# A nanobody against a bacterial enamine/imine deaminase

Target, bacterial enamine/imine deaminase: MSKKEILNTDKAPAAIGPYNQAIKAGNTLYVSGQIPLVPETMELISTGVKDEAHQVLKNVEAILSNAGYSFQDVVKASIFLSDMDNFALVNEVYAEYFKEAQPARECVAVKTLPKNVNVEISVIAWKD

Starting nanobody (the binder, numbered sequentially along its chain): QVQLVESGGGLVRPGGSLRLSCAASGSLSSLASVGWYRQAPGKQRELVARINKWGNIVYADSVKGRFTISRDNAKNAVYLQMNSLKPEDTAVYYCNAYEDEFLDDAYWGQGTQVTVSS

Computed backbone of the complex, before any changes:
Amino acid sequence: MSKKEILNTDKAPAAIGPYNQAIKAGNTLYVSGQIPLVPETMELISTGVKDEAHQVLKNVEAILSNAGYSFQDVVKASIFLSDMDNFALVNEVYAEYFKEAQPARECVAVKTLPKNVNVEISVIAWKD
Amino acid sequence: QVQLVESGGGLVRPGGSLRLSCAASGSLSSLASVGWYRQAPGKQRELVARINKWGNIVYADSVKGRFTISRDNAKNAVYLQMNSLKPEDTAVYYCNAYEDEFLDDAYWGQGTQVTVSS
Repeated sequence: MSKKEILNTDKAPAAIGPYNQAIKAGNTLYVSGQIPLVPETMELISTGVKDEAHQVLKNVEAILSNAGYSFQDVVKASIFLSDMDNFALVNEVYAEYFKEAQPARECVAVKTLPKNVNVEISVIAWKD
Repeated sequence: QVQLVESGGGLVRPGGSLRLSCAASGSLSSLASVGWYRQAPGKQRELVARINKWGNIVYADSVKGRFTISRDNAKNAVYLQMNSLKPEDTAVYYCNAYEDEFLDDAYWGQGTQVTVSS
């Protein structure tokens, strides 16, 4: 399919800005960066970096599943941290979700993430 | 401060239709996102539908195919057309808005009752 497909699910935080949760272009799925928002309430998880990472990856999982993809289909993961000192904790959680088919990955610390969260993750998924 | 006012609720028989409207005190075109939530007695409030000002729309699975959210900037209103209504749709329906994409403040209306019964 040569056209873009917009994908939305109420199992992930609604897009309230000029973006979509995900865009499918042919066999490739582009997932917007996820922060630790709870989809039902749009409130942030603030109980610690590991809890943030879990919520972020649950949001990614919901978006992938809605599009017919899984973590095994992820080919690129981008991890954005508020501080590289959080890397070990975030990586421990990340490894629970990427057990078998590890994607290409980048991980960086940035000056500020949206809503001053500690973790944001975006992914690109592909399957034939 | 954005004020939201819902209207269009009422009593309807199963299979019937209602159209809810949400009016904003300021310009609707300045609101990043507007949604409808509902709360039945003894249950948690749940998302029904949401539309952002760039046209992205999300529906709860329970209402897909029956409900339609739309935005009319000329009339400064967001509508929820509810078709094929069921008793389980009975709830207070609330309009909700976020002024910007940064989720700084959510605004809520007072709610409008929808009752689906014979």

All structures and outcomes described here came from model predictions rather than experiments.

## Positions in CDR2 and CDR3

Applied to the starting design, which served as the first baseline, serine in place of Val58 was predicted to disfavor binding. This CDR2 valine had rested against the target's Asn8 and Asp10, whereas the variant could not be placed reliably on the target. Serine, smaller and polar, probably offered too little packing surface.

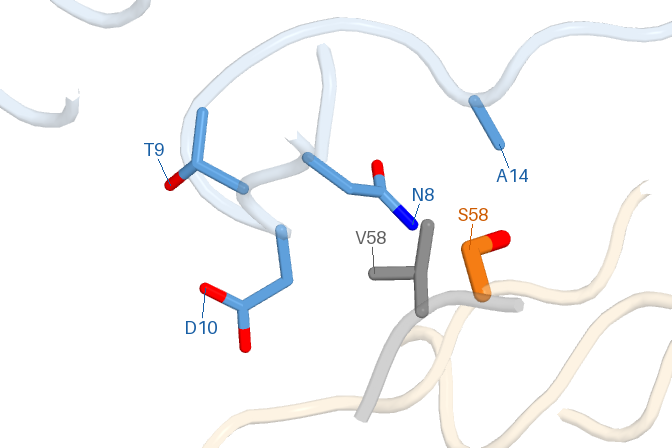
Serine in place of Val58 beside target Asn8, Thr9, Asp10 and Ala14, with the old side chain gray, the new one orange and target residues blue. Throughout, dashed lines are the polar contacts of just the one model drawn; some don't hold up in repeat predictions, and the text doesn't count them.

The next trial concerned arginine in place of Leu103 in CDR3: predicted binding worsened. Leucine had lain against the target's Ile16, Leu37 and Met42, and with arginine no dependable complex emerged. A charge was presumably costly on that hydrophobic patch, especially near the target's positive Lys115.

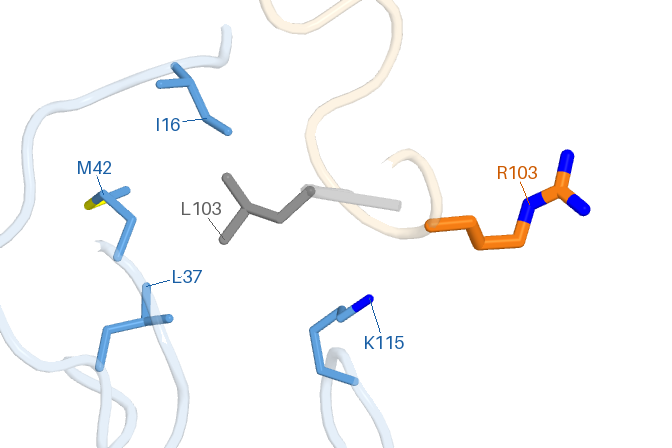
Arginine in place of Leu103, overlaid on the earlier pose, with target Ile16, Leu37, Met42 and Lys115.

Engineered into CDR2, arginine in place of Tyr59 roughly preserved modelled binding. Both side chains only grazed the target's Asp10, so the new positive charge formed no salt bridge with it.

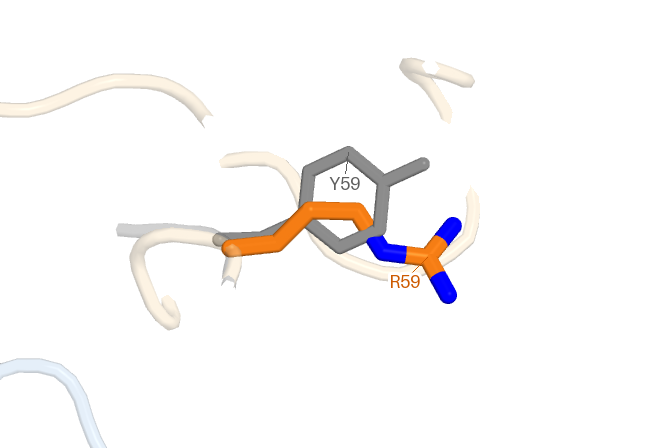
Arginine in place of Tyr59, with no target residue near enough to draw.

Leucine in place of Val58 was a predicted improvement. It kept valine's contacts with the target's Asn8 and Asp10 and also reached Thr9 and Ala14. Together with the serine result, this suggested that the site rewarded nonpolar reach. Leu58 entered the baseline.

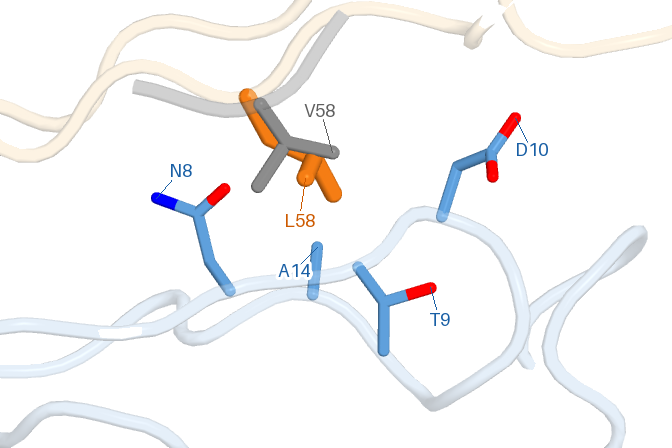
Leucine in place of Val58, with target Asn8, Thr9, Asp10 and Ala14.

## Around the target's Ile16

With arginine in place of Tyr98, the binder was expected to bind far less avidly. The CDR3 tyrosine had packed against the target's Ile16, and the variant had no trustworthy pose. A flexible, charged side chain was probably a poor substitute for a ring on this nonpolar surface.

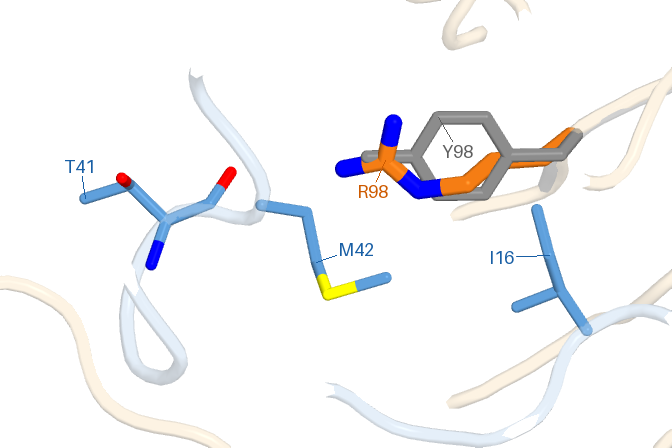
Arginine in place of Tyr98, overlaid on the earlier pose, with target Ile16, Thr41 and Met42.

Methionine in place of Leu103 gave a better predicted binder than the baseline. In that baseline, leucine touched the target's Ile16 and Leu37 and made a backbone hydrogen bond to Lys115. Methionine retained these and extended to Met42, plausibly because its unbranched chain could follow the hydrophobic surface. Met103 was carried forward.

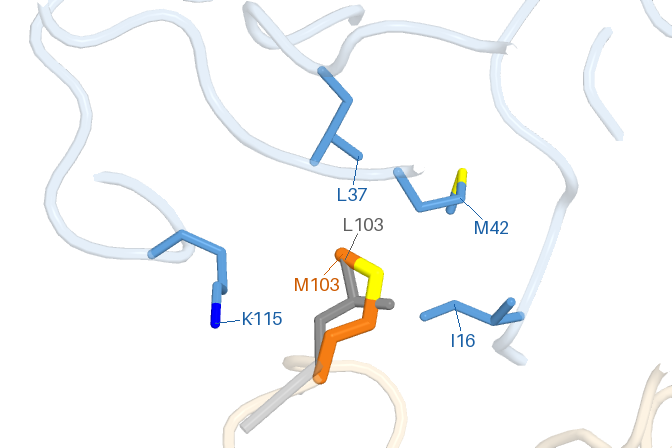
Methionine in place of Leu103, with target Ile16, Leu37, Met42 and Lys115.

Applied together, tyrosine in place of Trp54, threonine in place of Asn56, valine in place of Leu58 and glycine in place of Met103 strongly disfavored predicted binding. No reliable pose remained. Previously, the binder's Trp54 had covered the target's Gly17 and Pro18, and Asn56 had hydrogen-bonded to the target's Asn20. The set also reversed the gain at position 58 and removed the side chain at 103. Lost packing was a plausible cause, but no single substitution could be blamed.

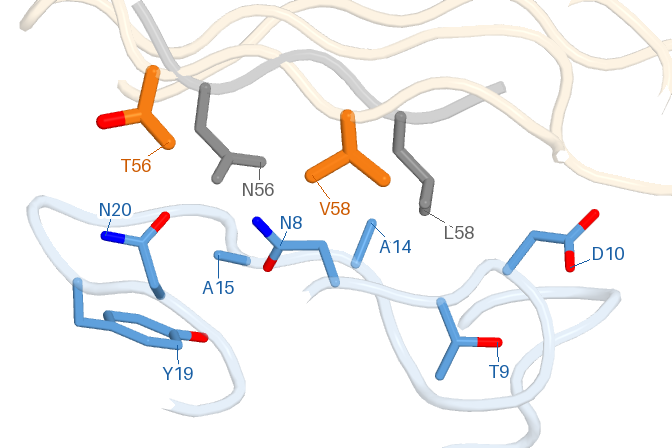
Valine in place of Leu58 and threonine in place of Asn56, with target Asn8 to Asp10, Ala14, Ala15, Tyr19 and Asn20.

Another trial combined valine in place of Ala32, glycine in place of Arg50, valine in place of Leu58 and tryptophan in place of Glu101: modelled binding worsened greatly. The binder's Ala32 in CDR1 and Arg50 in CDR2 had only brushed the target near Ile16, while Glu101 in CDR3 had packed on the target's Ile16 and Gly17. Without a credible complex for the variant, crowding by tryptophan could not be distinguished from losses elsewhere.

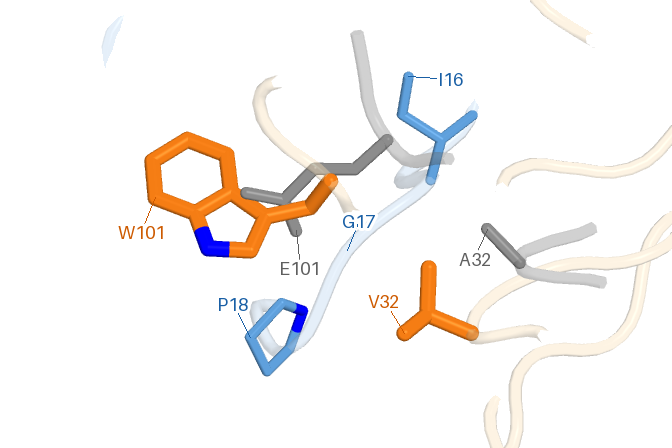
Tryptophan in place of Glu101 and valine in place of Ala32, with target Ile16, Gly17 and Pro18.

Introduced alone, tryptophan in place of Tyr98 loosened predicted binding. The larger ring kept the contact with the target's Ile16 and added Lys115. Around it, the binder's Arg50 gained packing on Ala14 and CDR3's backbone bonds to Lys115 rearranged, but Met103 left Ile16 and Asn56 lost its bond to Asn20. These disturbances may have outweighed the gains.

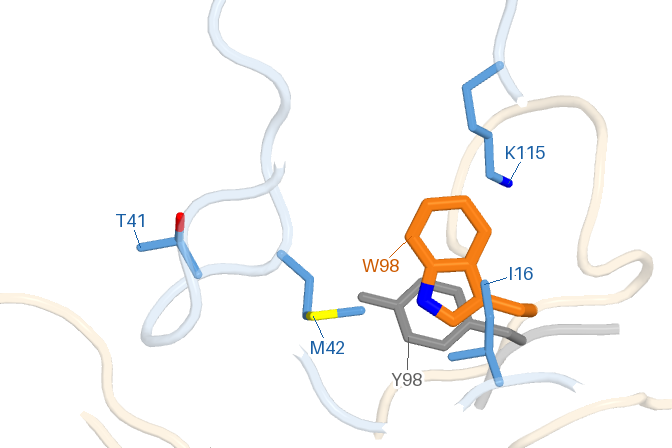
Tryptophan in place of Tyr98, with target Ile16, Thr41, Met42 and Lys115.

Isoleucine in place of Met103 was a predicted setback. It lost methionine's hydrophobic contacts and merely skimmed the target's Lys115, to which the backbones of binder residues 102 and 103 no longer bonded. New packing elsewhere, including the binder's Tyr37 on the target's Glu40 and Met42, did not compensate. Since leucine had fitted here, branching next to the backbone was a likely difficulty.

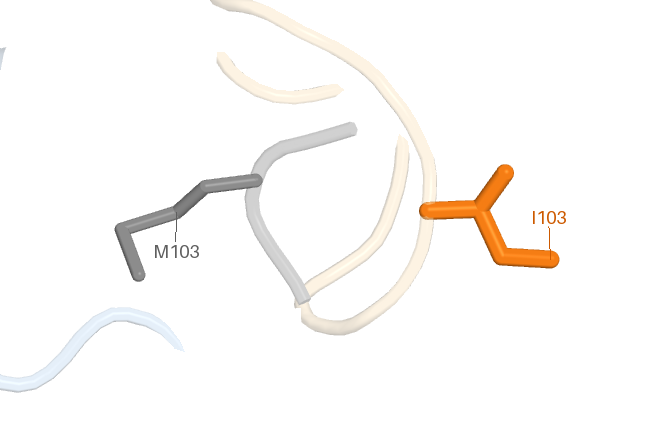
Isoleucine in place of Met103, with the old binder overlaid on the new pose and no target residue near enough to draw.

With threonine in place of Asn52, tryptophan in place of Tyr98, lysine in place of Glu99 and glutamate in place of Ala106, the binder was expected to bind more avidly. In CDR2, position 52 traded hydrogen bonds to the backbone of the target's Ala15 and Gly17 for packing on Ile16. The binder's Trp98 again spanned Ile16 and Lys115, while CDR3 positions 99 and 106 made no lasting contact before or after.

Elsewhere, the binder's Gln44, Arg50 and Asp61 gained packing on the target's Thr41, Ala14 and Asp10, respectively, while Ser33 left Ile16 and Leu58 left Asn8 and Thr9. Because tryptophan alone had fared worse, the gain apparently required at least one accompanying substitution, though none was isolated. All four entered the baseline.

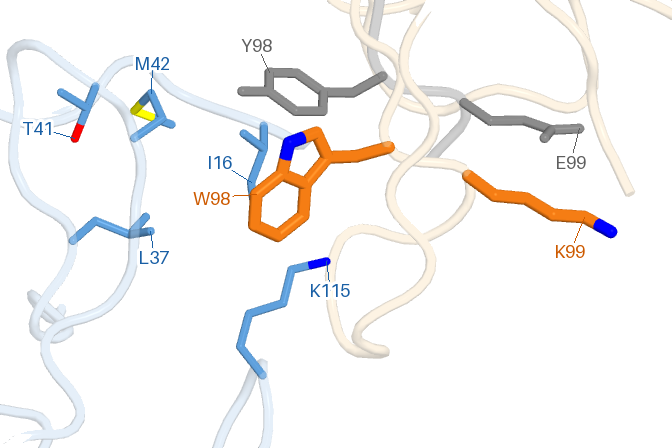
Tryptophan in place of Tyr98 and lysine in place of Glu99, with target Ile16, Leu37, Thr41, Met42 and Lys115.

Phenylalanine in place of Trp98 gave a poorer predicted binder. The smaller ring held the target's Ile16 but no longer reached Lys115, and the binder's Asp100 lost its backbone bond to that lysine, although Ser33 returned to Ile16. In this background, tryptophan's breadth seemed useful.

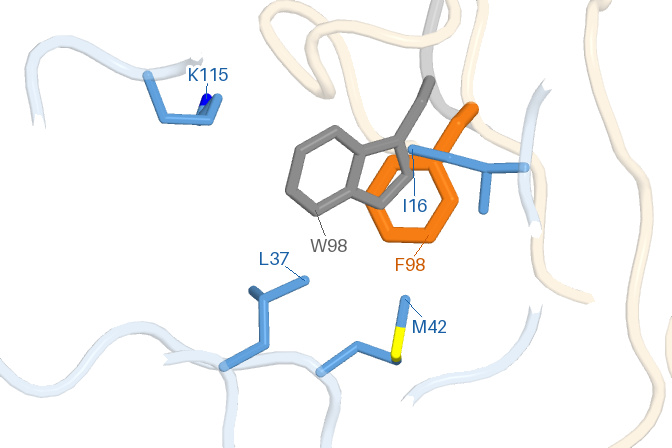
Phenylalanine in place of Trp98, with target Ile16, Leu37, Met42 and Lys115.

## The CDR2 face and its neighbors

Applied to the baseline, valine in place of Asn56 was about neutral for predicted binding and was not retained. Asparagine had hydrogen-bonded to the target's Asn20 and the backbone of Tyr19, whereas valine only brushed these residues, Ala15 and Gly17. The bonds apparently contributed little overall, as can happen when water is an equally good partner.

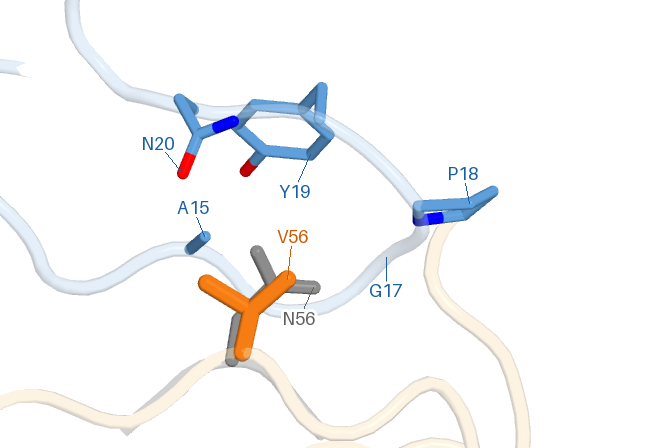
Valine in place of Asn56, with target Ala15 and Gly17 to Asn20.

The following trial concerned phenylalanine in place of Arg50: modelled binding worsened sharply. Arginine had packed against the target's Ala14, and the variant found no convincing pose. A rigid ring may not have fitted where a flexible chain did, but that modest contact hardly explained so large a loss.

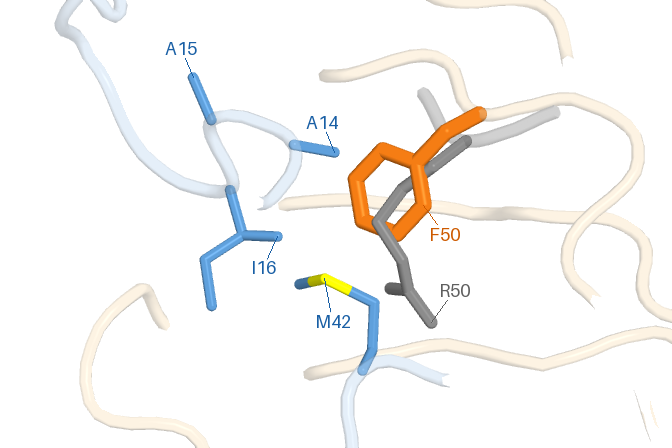
Phenylalanine in place of Arg50, with target Ala14, Ala15, Ile16 and Met42.

Engineered in together, serine in place of Asn56, tryptophan in place of Tyr59, tyrosine in place of Asp100 and aspartate in place of Phe102 greatly loosened predicted binding. No dependable complex formed. The binder's Asp100 and Phe102 had made backbone bonds to the target's Lys115, and Phe102 had also packed on Pro114. Since position 56 had tolerated valine and position 59 lay at the margin, the CDR3 changes were plausible but unproven causes.

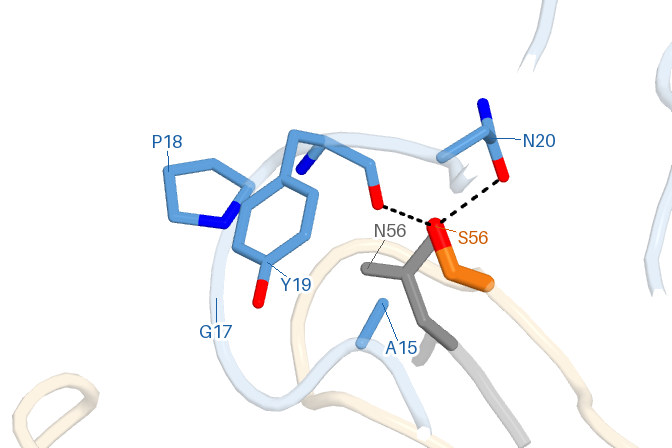
Serine in place of Asn56, with target Ala15 and Gly17 to Asn20.

Histidine in place of Tyr59 was a predicted improvement and was kept. Like tyrosine, it only grazed the target's Asp10. Packing on the target's Gly17 passed from the binder's Glu101 to Thr52, but the contacts did not explain the gain.

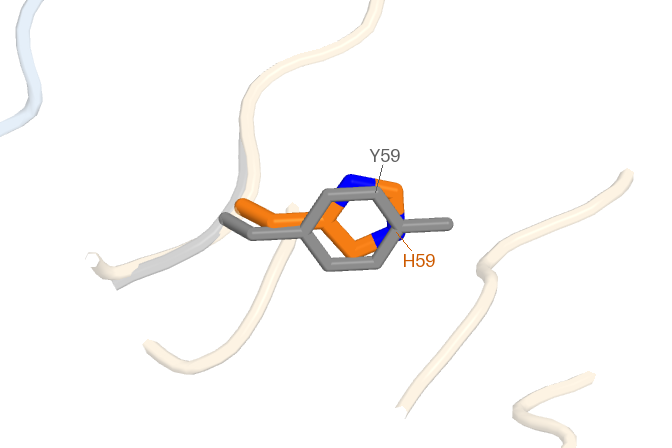
Histidine in place of Tyr59, with no target residue near enough to draw.

## The interface as a whole

This histidine variant was the best design overall, with a confidently modelled interface and far better predicted binding than the starting nanobody. It carried the new residues Thr52, Leu58, His59, Trp98, Lys99, Met103 and Glu106.

Final sequence: QVQLVESGGGLVRPGGSLRLSCAASGSLSSLASVGWYRQAPGKQRELVARITKWGNILHADSVKGRFTISRDNAKNAVYLQMNSLKPEDTAVYYCNAWKDEFMDDEYWGQGTQVTVSS

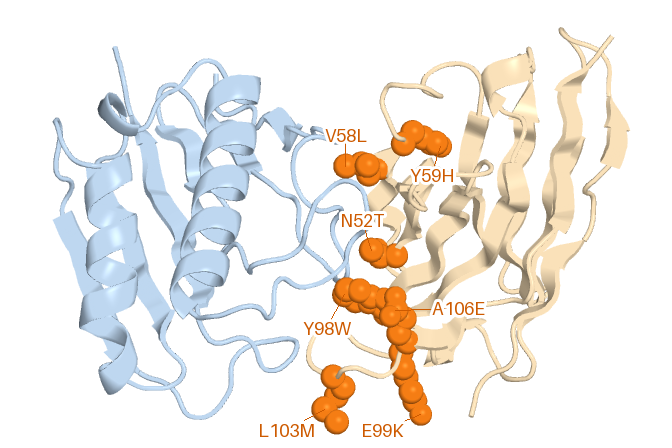
The whole final complex, with the target pale blue, the binder pale orange and side chains that differ from the start as orange spheres.

The predictions favored nonpolar cover for the target's loops, centered on Ile16. In the final model, the binder's Thr52, Trp98 and Glu101 packed on that residue, Trp54 covered Gly17 and Pro18, and Arg50 and Leu58 met Ala14. The target's Lys115 bonded to the binder's backbone at 100, 102 and 103, with Phe102 resting on Pro114. The framework contributed through Gln44 on the target's Thr41, a backbone bond from Leu47 to Glu40, and a salt bridge from Asp61 to Lys11.

The preferred binder side chains were leucine at 58, the flexible arginine at 50, and an aromatic ring at 98, where tryptophan was favored only alongside other substitutions. Methionine was preferred at 103, although only its backbone contact persisted in the final model. Histidine helped at 59 for unclear reasons, and position 56 accepted asparagine or valine. The predictions argued against arginine at 98 or 103, isoleucine at 103, serine at 58 and phenylalanine at 50.